The target is the bacterial thiamine biosynthesis protein ThiS.

Target sequence: MALQLTVNGEARTLDPQPDPPGLLQVVEALGHNPALVVVEHNGTIVPRRRWPDSTILNGDNLEIVTIVGGGS

Starting antibody Fv, numbered sequentially along each chain: VH: QITLKESGPTLVKPTQTLTLTCTFSGFSLSTGGMRISWIRQPPGKALEWLASIDWRDRKYYNPSLKSRLTVTKDTSKNQVVLTMTNMDPVDTATYYCARQDLNELKYWGQGTLVTVSS VL: DIQMTQSPSSLSTSVGDRVTITCRASQDNKGVVAWYQQKPGKAPKLLIYDADLLESGVASRFSGSGSGTDFTFTISSLQPEDVATYFCQQHLKRRLTFGQGTKLEIK

Structure prediction before any mutation:
Amino acid sequence: MALQLTVNGEARTLDPQPDPPGLLQVVEALGHNPALVVVEHNGTIVPRRRWPDSTILNGDNLEIVTIVGGGS
Amino acid sequence: QITLKESGPTLVKPTQTLTLTCTFSGFSLSTGGMRISWIRQPPGKALEWLASIDWRDRKYYNPSLKSRLTVTKDTSKNQVVLTMTNMDPVDTATYYCARQDLNELKYWGQGTLVTVSS
Amino acid sequence: DIQMTQSPSSLSTSVGDRVTITCRASQDNKGVVAWYQQKPGKAPKLLIYDADLLESGVASRFSGSGSGTDFTFTISSLQPEDVATYFCQQHLKRRLTFGQGTKLEIK
Repeated sequence: MALQLTVNGEARTLDPQPDPPGLLQVVEALGHNPALVVVEHNGTIVPRRRWPDSTILNGDNLEIVTIVGGGS
Repeated sequence: QITLKESGPTLVKPTQTLTLTCTFSGFSLSTGGMRISWIRQPPGKALEWLASIDWRDRKYYNPSLKSRLTVTKDTSKNQVVLTMTNMDPVDTATYYCARQDLNELKYWGQGTLVTVSS
Repeated sequence: DIQMTQSPSSLSTSVGDRVTITCRASQDNKGVVAWYQQKPGKAPKLLIYDADLLESGVASRFSGSGSGTDFTFTISSLQPEDVATYFCQQHLKRRLTFGQGTKLEIK
């Protein structure tokens, strides 16, 4: 089963989808280090402690941004 | 120290356009998860969110007011500007800018009262 | 529709009493709820974020709880300096929505 998303304004497909299709698993499957990013899911920024309980569905929108310490 | 301050006219006539500037210091608008949000409060009444602009220059508007609102930022001047068209006496309120850290508004300006009257 | 319905609108009680204020969201907001204190002529001050986390420097008598759509703010023992208006707030679908406020007074 495939998971179809919009990530940072671009269409992305995860095939197979992560099992379970939680926010943490999806972030990792998209190639991000979870410790280094902030994630907005469908217009709400999801606090890190709530990622395990955040299920990602087909058609969801993710905005993923790297945390920049001190600017570059 | 993180500070924000609202500036602009305190008296506006009906139908005029209000332009407010939020000048801030102590942080950068490019920090991920951070937004500047505009909130107003009519005297003695509830807070109402107007608009936000985020770290990627995305703009969000209260749907009931979106046709009247524009928010922009100038990162080089540490400023965010709100424009609200077609002002009416019911828009009389204290206008705040606030730094939104993720989902909450931790740092607020002192607010500026804008009176809309003939 | 995205709404926060806050109750009660006003509350008068005694120093030392427990205060409870509730907010109901019209939709599940993932627990993304904040509570603010506002004194006359001042900007709101953040007390509680993420439904139940205490903001740095805020007294421990303030707490929050709840999940889904039902959220509660508590002052465990009311102090004279807690006279203020209290607001809940959520951030859902890129919108900030505030409760109508609860004016808290001492008898």

All structures and binding outcomes here are computed, not measured.

How is VL D52W expected to bind relative to the starting design? Likely worse, so it is dropped. VL Asp52 forms a salt bridge with target Arg49, which a neutral tryptophan cannot do. The variant has no reliable modelled pose, so the lost charge pair is only a plausible cause.

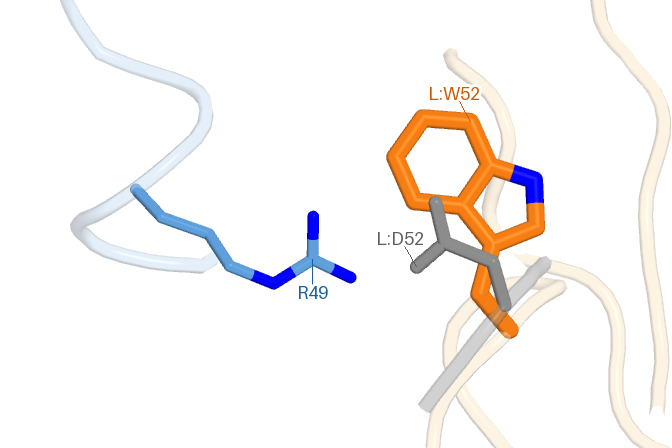
VL D52W is shown beside target Arg49, with the old side chain grey, the new one orange and the target residue blue. The close-ups each come from a single predicted structure, whose polar contacts are dashed; only those that persist from model to model count as bonds in the text.

How do VH R58N, VH L102W and VL D50Y together alter the interaction? It is predicted to be greatly diminished, and the starting design stays. Beforehand, VH Arg58 pairs with target Glu40 and Glu63, VH Leu102 lies against target Val38 and Ile45, and VL Asp50 pairs with target Arg49 and Arg50. The substitutions remove complementary charges and enlarge a hydrophobic side chain, but the new pose is uncertain and none can be blamed individually.

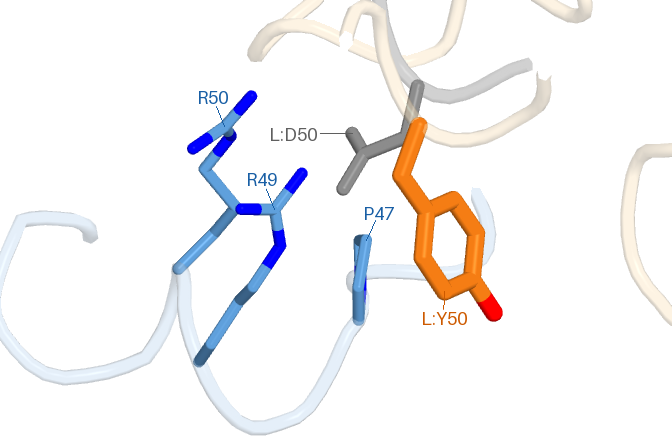
VL D50Y is shown with target Pro47, Arg49 and Arg50.

Does VH R35L favour or disfavour binding? It is predicted to do neither and is not kept. VH Arg35 forms a salt bridge with target Glu40, whereas leucine finds no lasting partner. The backbone of VL His91 also loses its hydrogen bond to target Thr44. The bridge may be dispensable because VH Arg58 and VL Arg94 pair with the same glutamate.

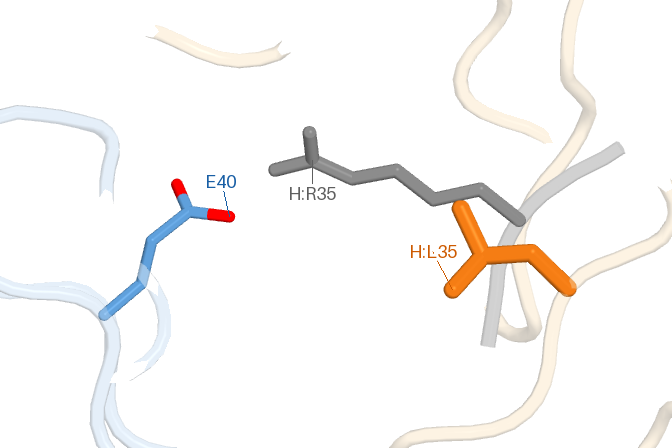
VH R35L is shown with target Glu40.

In which direction does VH N103T shift affinity? Neither; predicted affinity is about the same, and the running best stands. VH Asn103 rests against target Ile45 and hydrogen-bonds to its backbone. Threonine keeps the packing without the bond, while nearby VL contacts rearrange. That bond therefore seems inessential, at least with another small polar residue here.

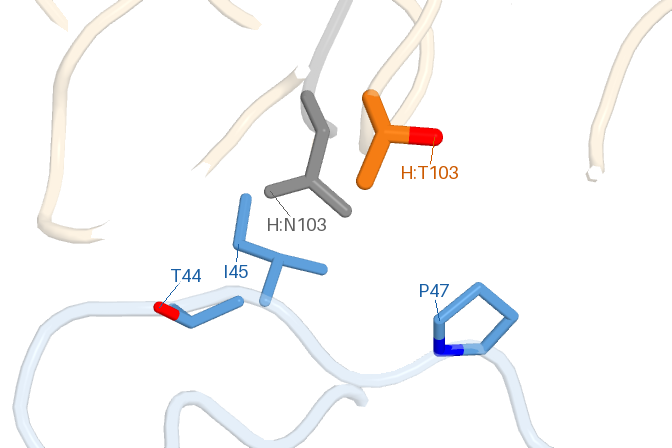
VH N103T is shown with target Thr44, Ile45 and Pro47.

What is the binding outcome of VH N103P? Impaired binding is predicted, so asparagine stays. Proline cannot supply asparagine's hydrogen bond to target Ile45, but threonine loses it without penalty. A likelier cause is that proline's ring constrains the CDR-H3 backbone, though there is no dependable pose to confirm this.

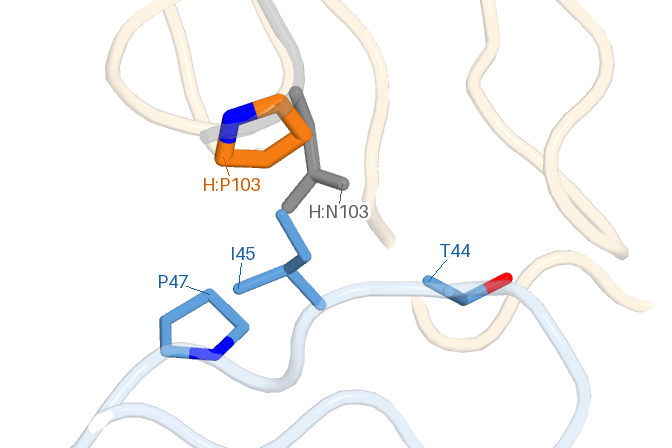
VH N103P is laid onto the earlier design's pose, beside target Thr44, Ile45 and Pro47.

How is VH G33F expected to bind relative to the running best? Likely better, and it becomes the running best. VH Gly33, in CDR-H1, only grazes target Val38, Ile45 and Val65. Phenylalanine settles against these and also reaches target Val39, Glu40 and Glu63. The ring probably helps by covering a largely hydrophobic patch on the target's strands that glycine leaves open.

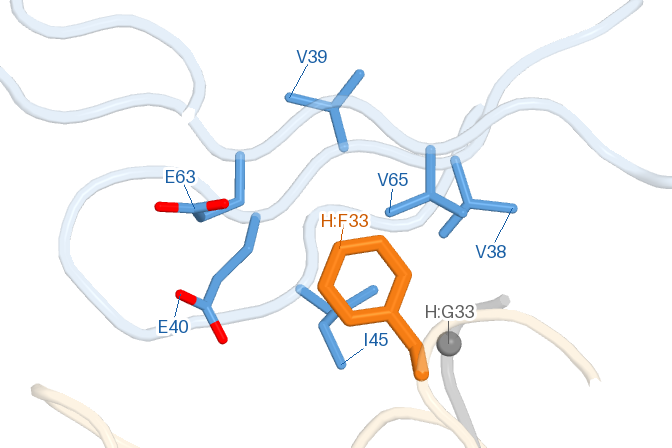
VH G33F is shown with target Val38, Val39, Glu40, Ile45, Glu63 and Val65.

How do VH N103Y, VL K30N and VL G31E alter the interaction? It is diminished in the prediction, and the set is dropped. VH Tyr103 touches target Ile45 without asparagine's hydrogen bond. VL Asn30 trades lysine's bond to target His41 for bonds to the target's Ile45 backbone and Arg50, and VL Glu31 adds salt bridges to target Arg49 and Arg50. However, the pose shifts, and VH Phe33 leaves target Val38, Val39 and Glu40. That loss may outweigh the new polar contacts.

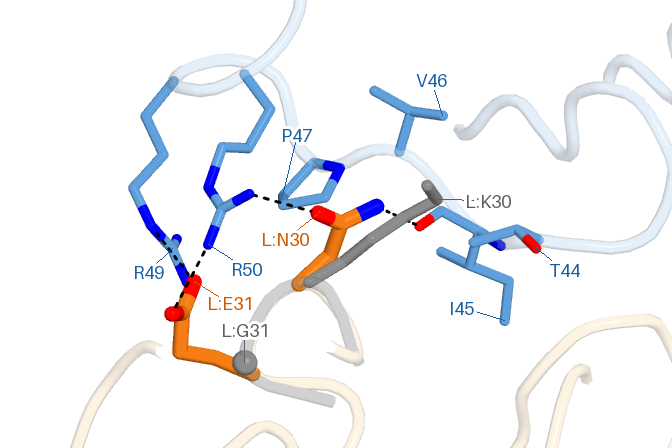
VL K30N and G31E are shown near target Ile45, Pro47, Arg49 and Arg50, with the old binder laid onto the new pose.

Do VH G32A, VL K30D and VL L53T favour or disfavour binding? They are predicted to favour it, and all are carried forward. VH Ala32 sets a methyl group against target Val65, which glycine hardly reaches. VL Asp30 keeps lysine's hydrogen bond to target His41 and may better suit the positive surface around target Arg50. VL Thr53 largely gives up leucine's contact with target Arg49, and VL Asp50 loses its salt bridge there. This step cannot show which substitution supplies the gain.

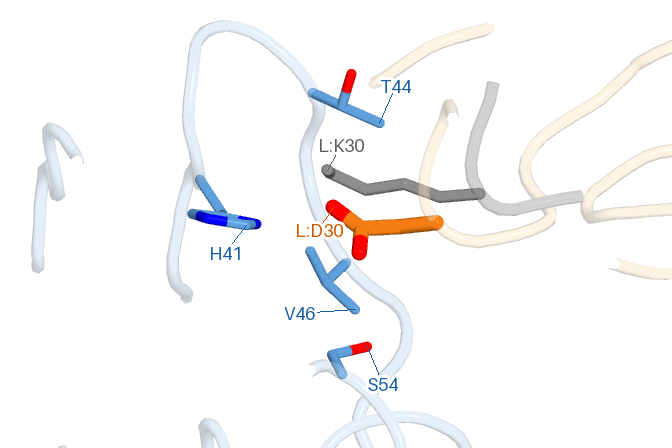
VL K30D is shown with target His41, Thr44, Val46 and Ser54.

Which way do VH A32G, VH L102V and VL D30K move affinity? Downward; predicted affinity drops sharply, and none is kept. VH Gly32 loses most contact with target Val65. VH Val102 still meets target Ile45, and VL Lys30 still bonds to target His41, but VH Phe33 slips off target Glu40 and Glu63. Looser packing may be responsible, although this step alone cannot separate the substitutions.

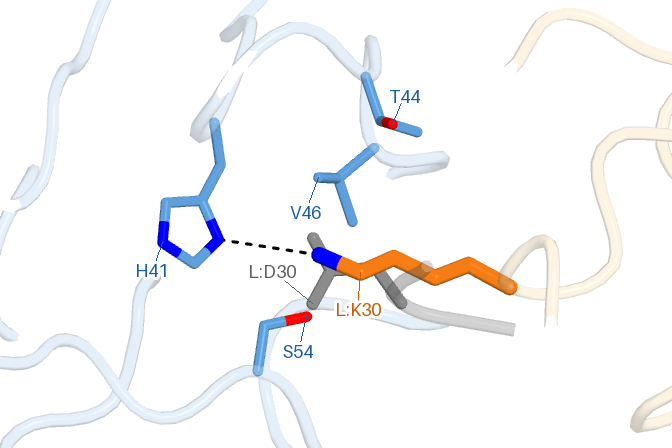
VL D30K is shown with target His41, Thr44, Val46 and Ser54.

What binding outcome follows from VL H91T? Computed binding is impaired, so histidine remains. VL His91 hydrogen-bonds through its backbone to target Thr44, whereas threonine only brushes target Gly43 and Thr44. Other VL hydrogen bonds, to target His41 and Arg50, also disappear. The histidine side chain may help position its own backbone and the neighbouring loops.

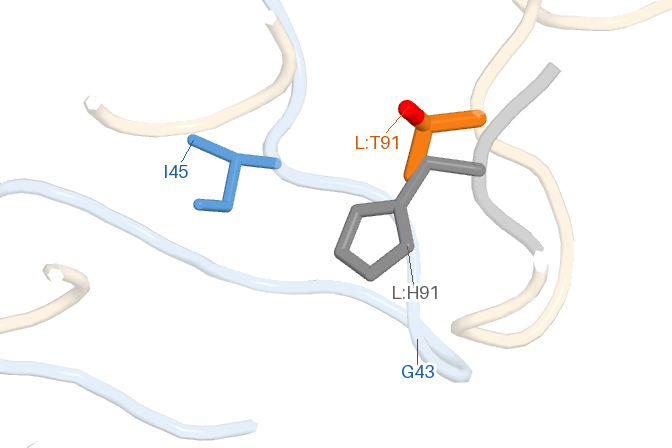
VL H91T is shown with target Gly43 and Ile45.

How is VH L102V alone expected to bind relative to the running best? Likely far worse, so leucine is retained. VH Leu102 nestles against target Ile45, and the shorter, beta-branched valine may fill that space poorly, though the variant cannot be placed with confidence. This substitution could by itself account for the large drop seen when it accompanies VH A32G and VL D30K.

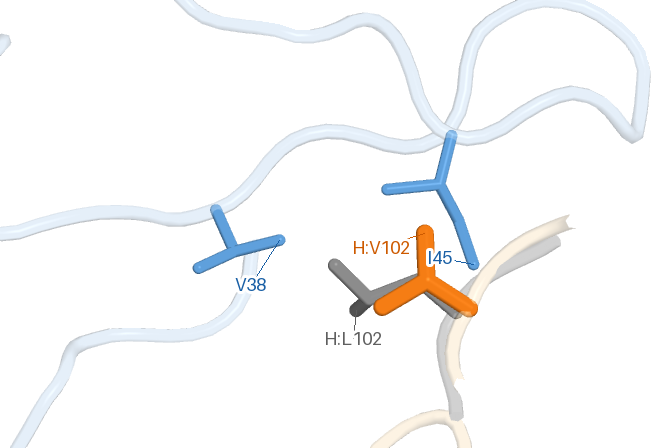
VH L102V is shown with target Val38 and Ile45.

How do VH M34L, VL D30E and VL T53R alter the interaction? They leave the modelled interaction essentially unaltered and are not adopted. Neither residue at VH position 34 engages the target consistently. VL Glu30 keeps the hydrogen bond to target His41 and adds one to target Ser54, but leaves target Val46. VL Arg53 gains contact with target Arg49 while bringing like charges together. These effects may cancel, or each may be small.

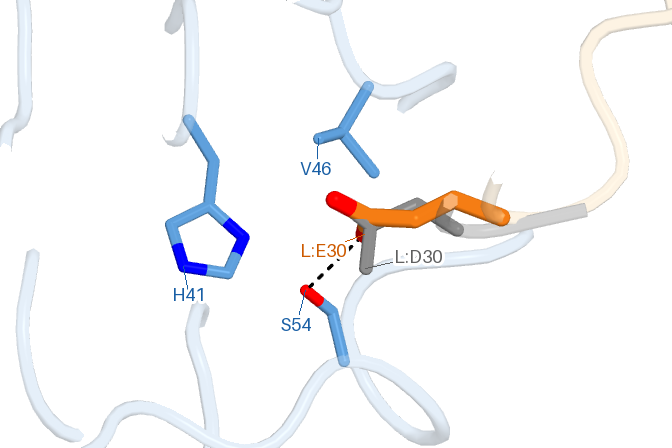
VL D30E is shown with target His41, Val46 and Ser54.

Does VL R94Y favour or disfavour binding? It is predicted to favour binding and joins the running best. Tyrosine gives up arginine's salt bridges to target Glu40 and Glu63, but lies against target Asn42 and Gly43 and preserves the backbone hydrogen bond to that glycine. Meanwhile, VH Arg58 gains a bridge to target Glu40, and VH Trp55 and Arg56 close on target Glu63. The ring probably suits this target loop while VH satisfies the acidic residues.

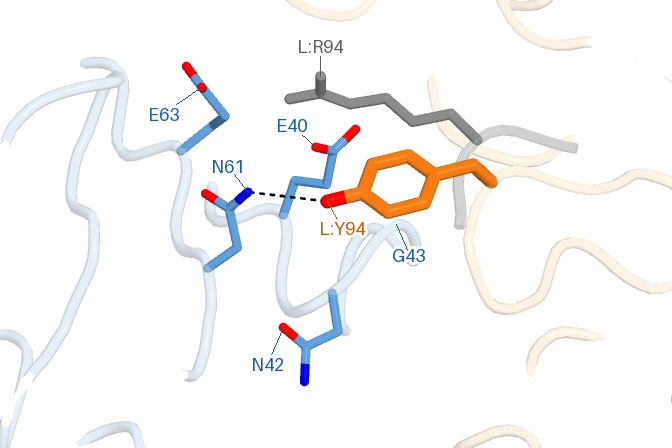
VL R94Y is shown with target Glu40, Asn42, Gly43, Asn61 and Glu63.

In which direction does VL Y94V shift affinity? Downward; a large fall is predicted, so tyrosine stays. Valine scarcely reaches target Asn42 and Gly43 and loses the backbone hydrogen bond that both tyrosine and arginine make. The bonds of VL His91 to this target loop also rearrange. A longer side chain may be needed to seat CDR-L3 here.

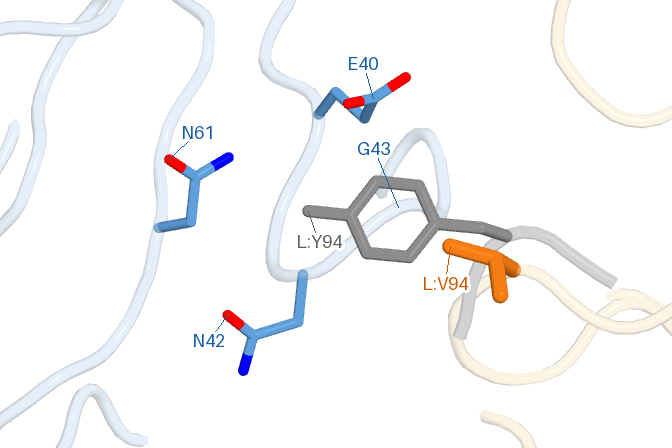
VL Y94V is shown with target Glu40, Asn42, Gly43 and Asn61.

What is the binding outcome of VH L102Y, VL V32P and VL Y94R? Severely impaired binding is predicted, and the running best stands. VH Tyr102 meets target Val38 as well as Ile45, and VL Pro32 keeps valine's contacts with target Thr44 and Pro47. VL Arg94 leaves target Asn42 and pairs with target Glu40, which VH Arg58 releases. Undoing the tyrosine gain probably contributes, but the contacts do not explain the size of the drop.

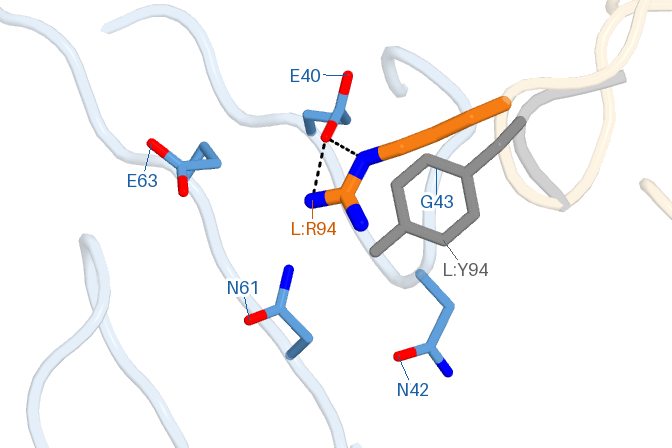
VL Y94R is shown with target Glu40, Asn42, Gly43, Asn61 and Glu63.

The best design overall carries VH G32A and G33F with VL K30D, L53T and R94Y, and is predicted to bind far better than the start, with a confidently modelled interface.

Its sequence: VH: QITLKESGPTLVKPTQTLTLTCTFSGFSLSTAFMRISWIRQPPGKALEWLASIDWRDRKYYNPSLKSRLTVTKDTSKNQVVLTMTNMDPVDTATYYCARQDLNELKYWGQGTLVTVSS VL: DIQMTQSPSSLSTSVGDRVTITCRASQDNDGVVAWYQQKPGKAPKLLIYDADTLESGVASRFSGSGSGTDFTFTISSLQPEDVATYFCQQHLKYRLTFGQGTKLEIK

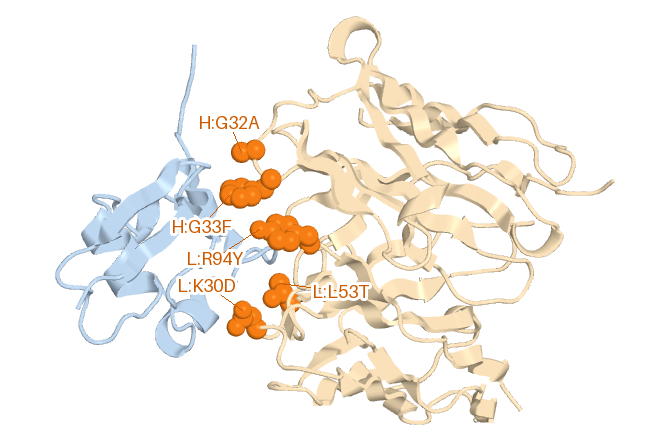
The whole final complex is shown with the target pale blue, the binder pale orange and side chains that differ from the start as orange spheres.

For ThiS, the predictions favour close hydrophobic cover of target Val38, Ile45 and Val65: an aromatic ring at VH 33, leucine at VH 102 and possibly alanine at VH 32. Along the target loop from Asn42 to Thr44, they favour VL Tyr94 and His91, with their backbone hydrogen bonds intact. Complementary charges complete the interface, with VH Arg58 facing target Glu40 and Glu63, VL Asp52 facing target Arg49, and VL Asp30 facing target Arg50. VH 35 tolerates leucine, and VH 103 accepts asparagine or threonine.

The predictions disfavour valine at VH 102 or VL 94, threonine at VL 91, proline at VH 103 and tryptophan at VL 52. They also suggest avoiding extra salt bridges that come at the expense of the packing around VH Phe33.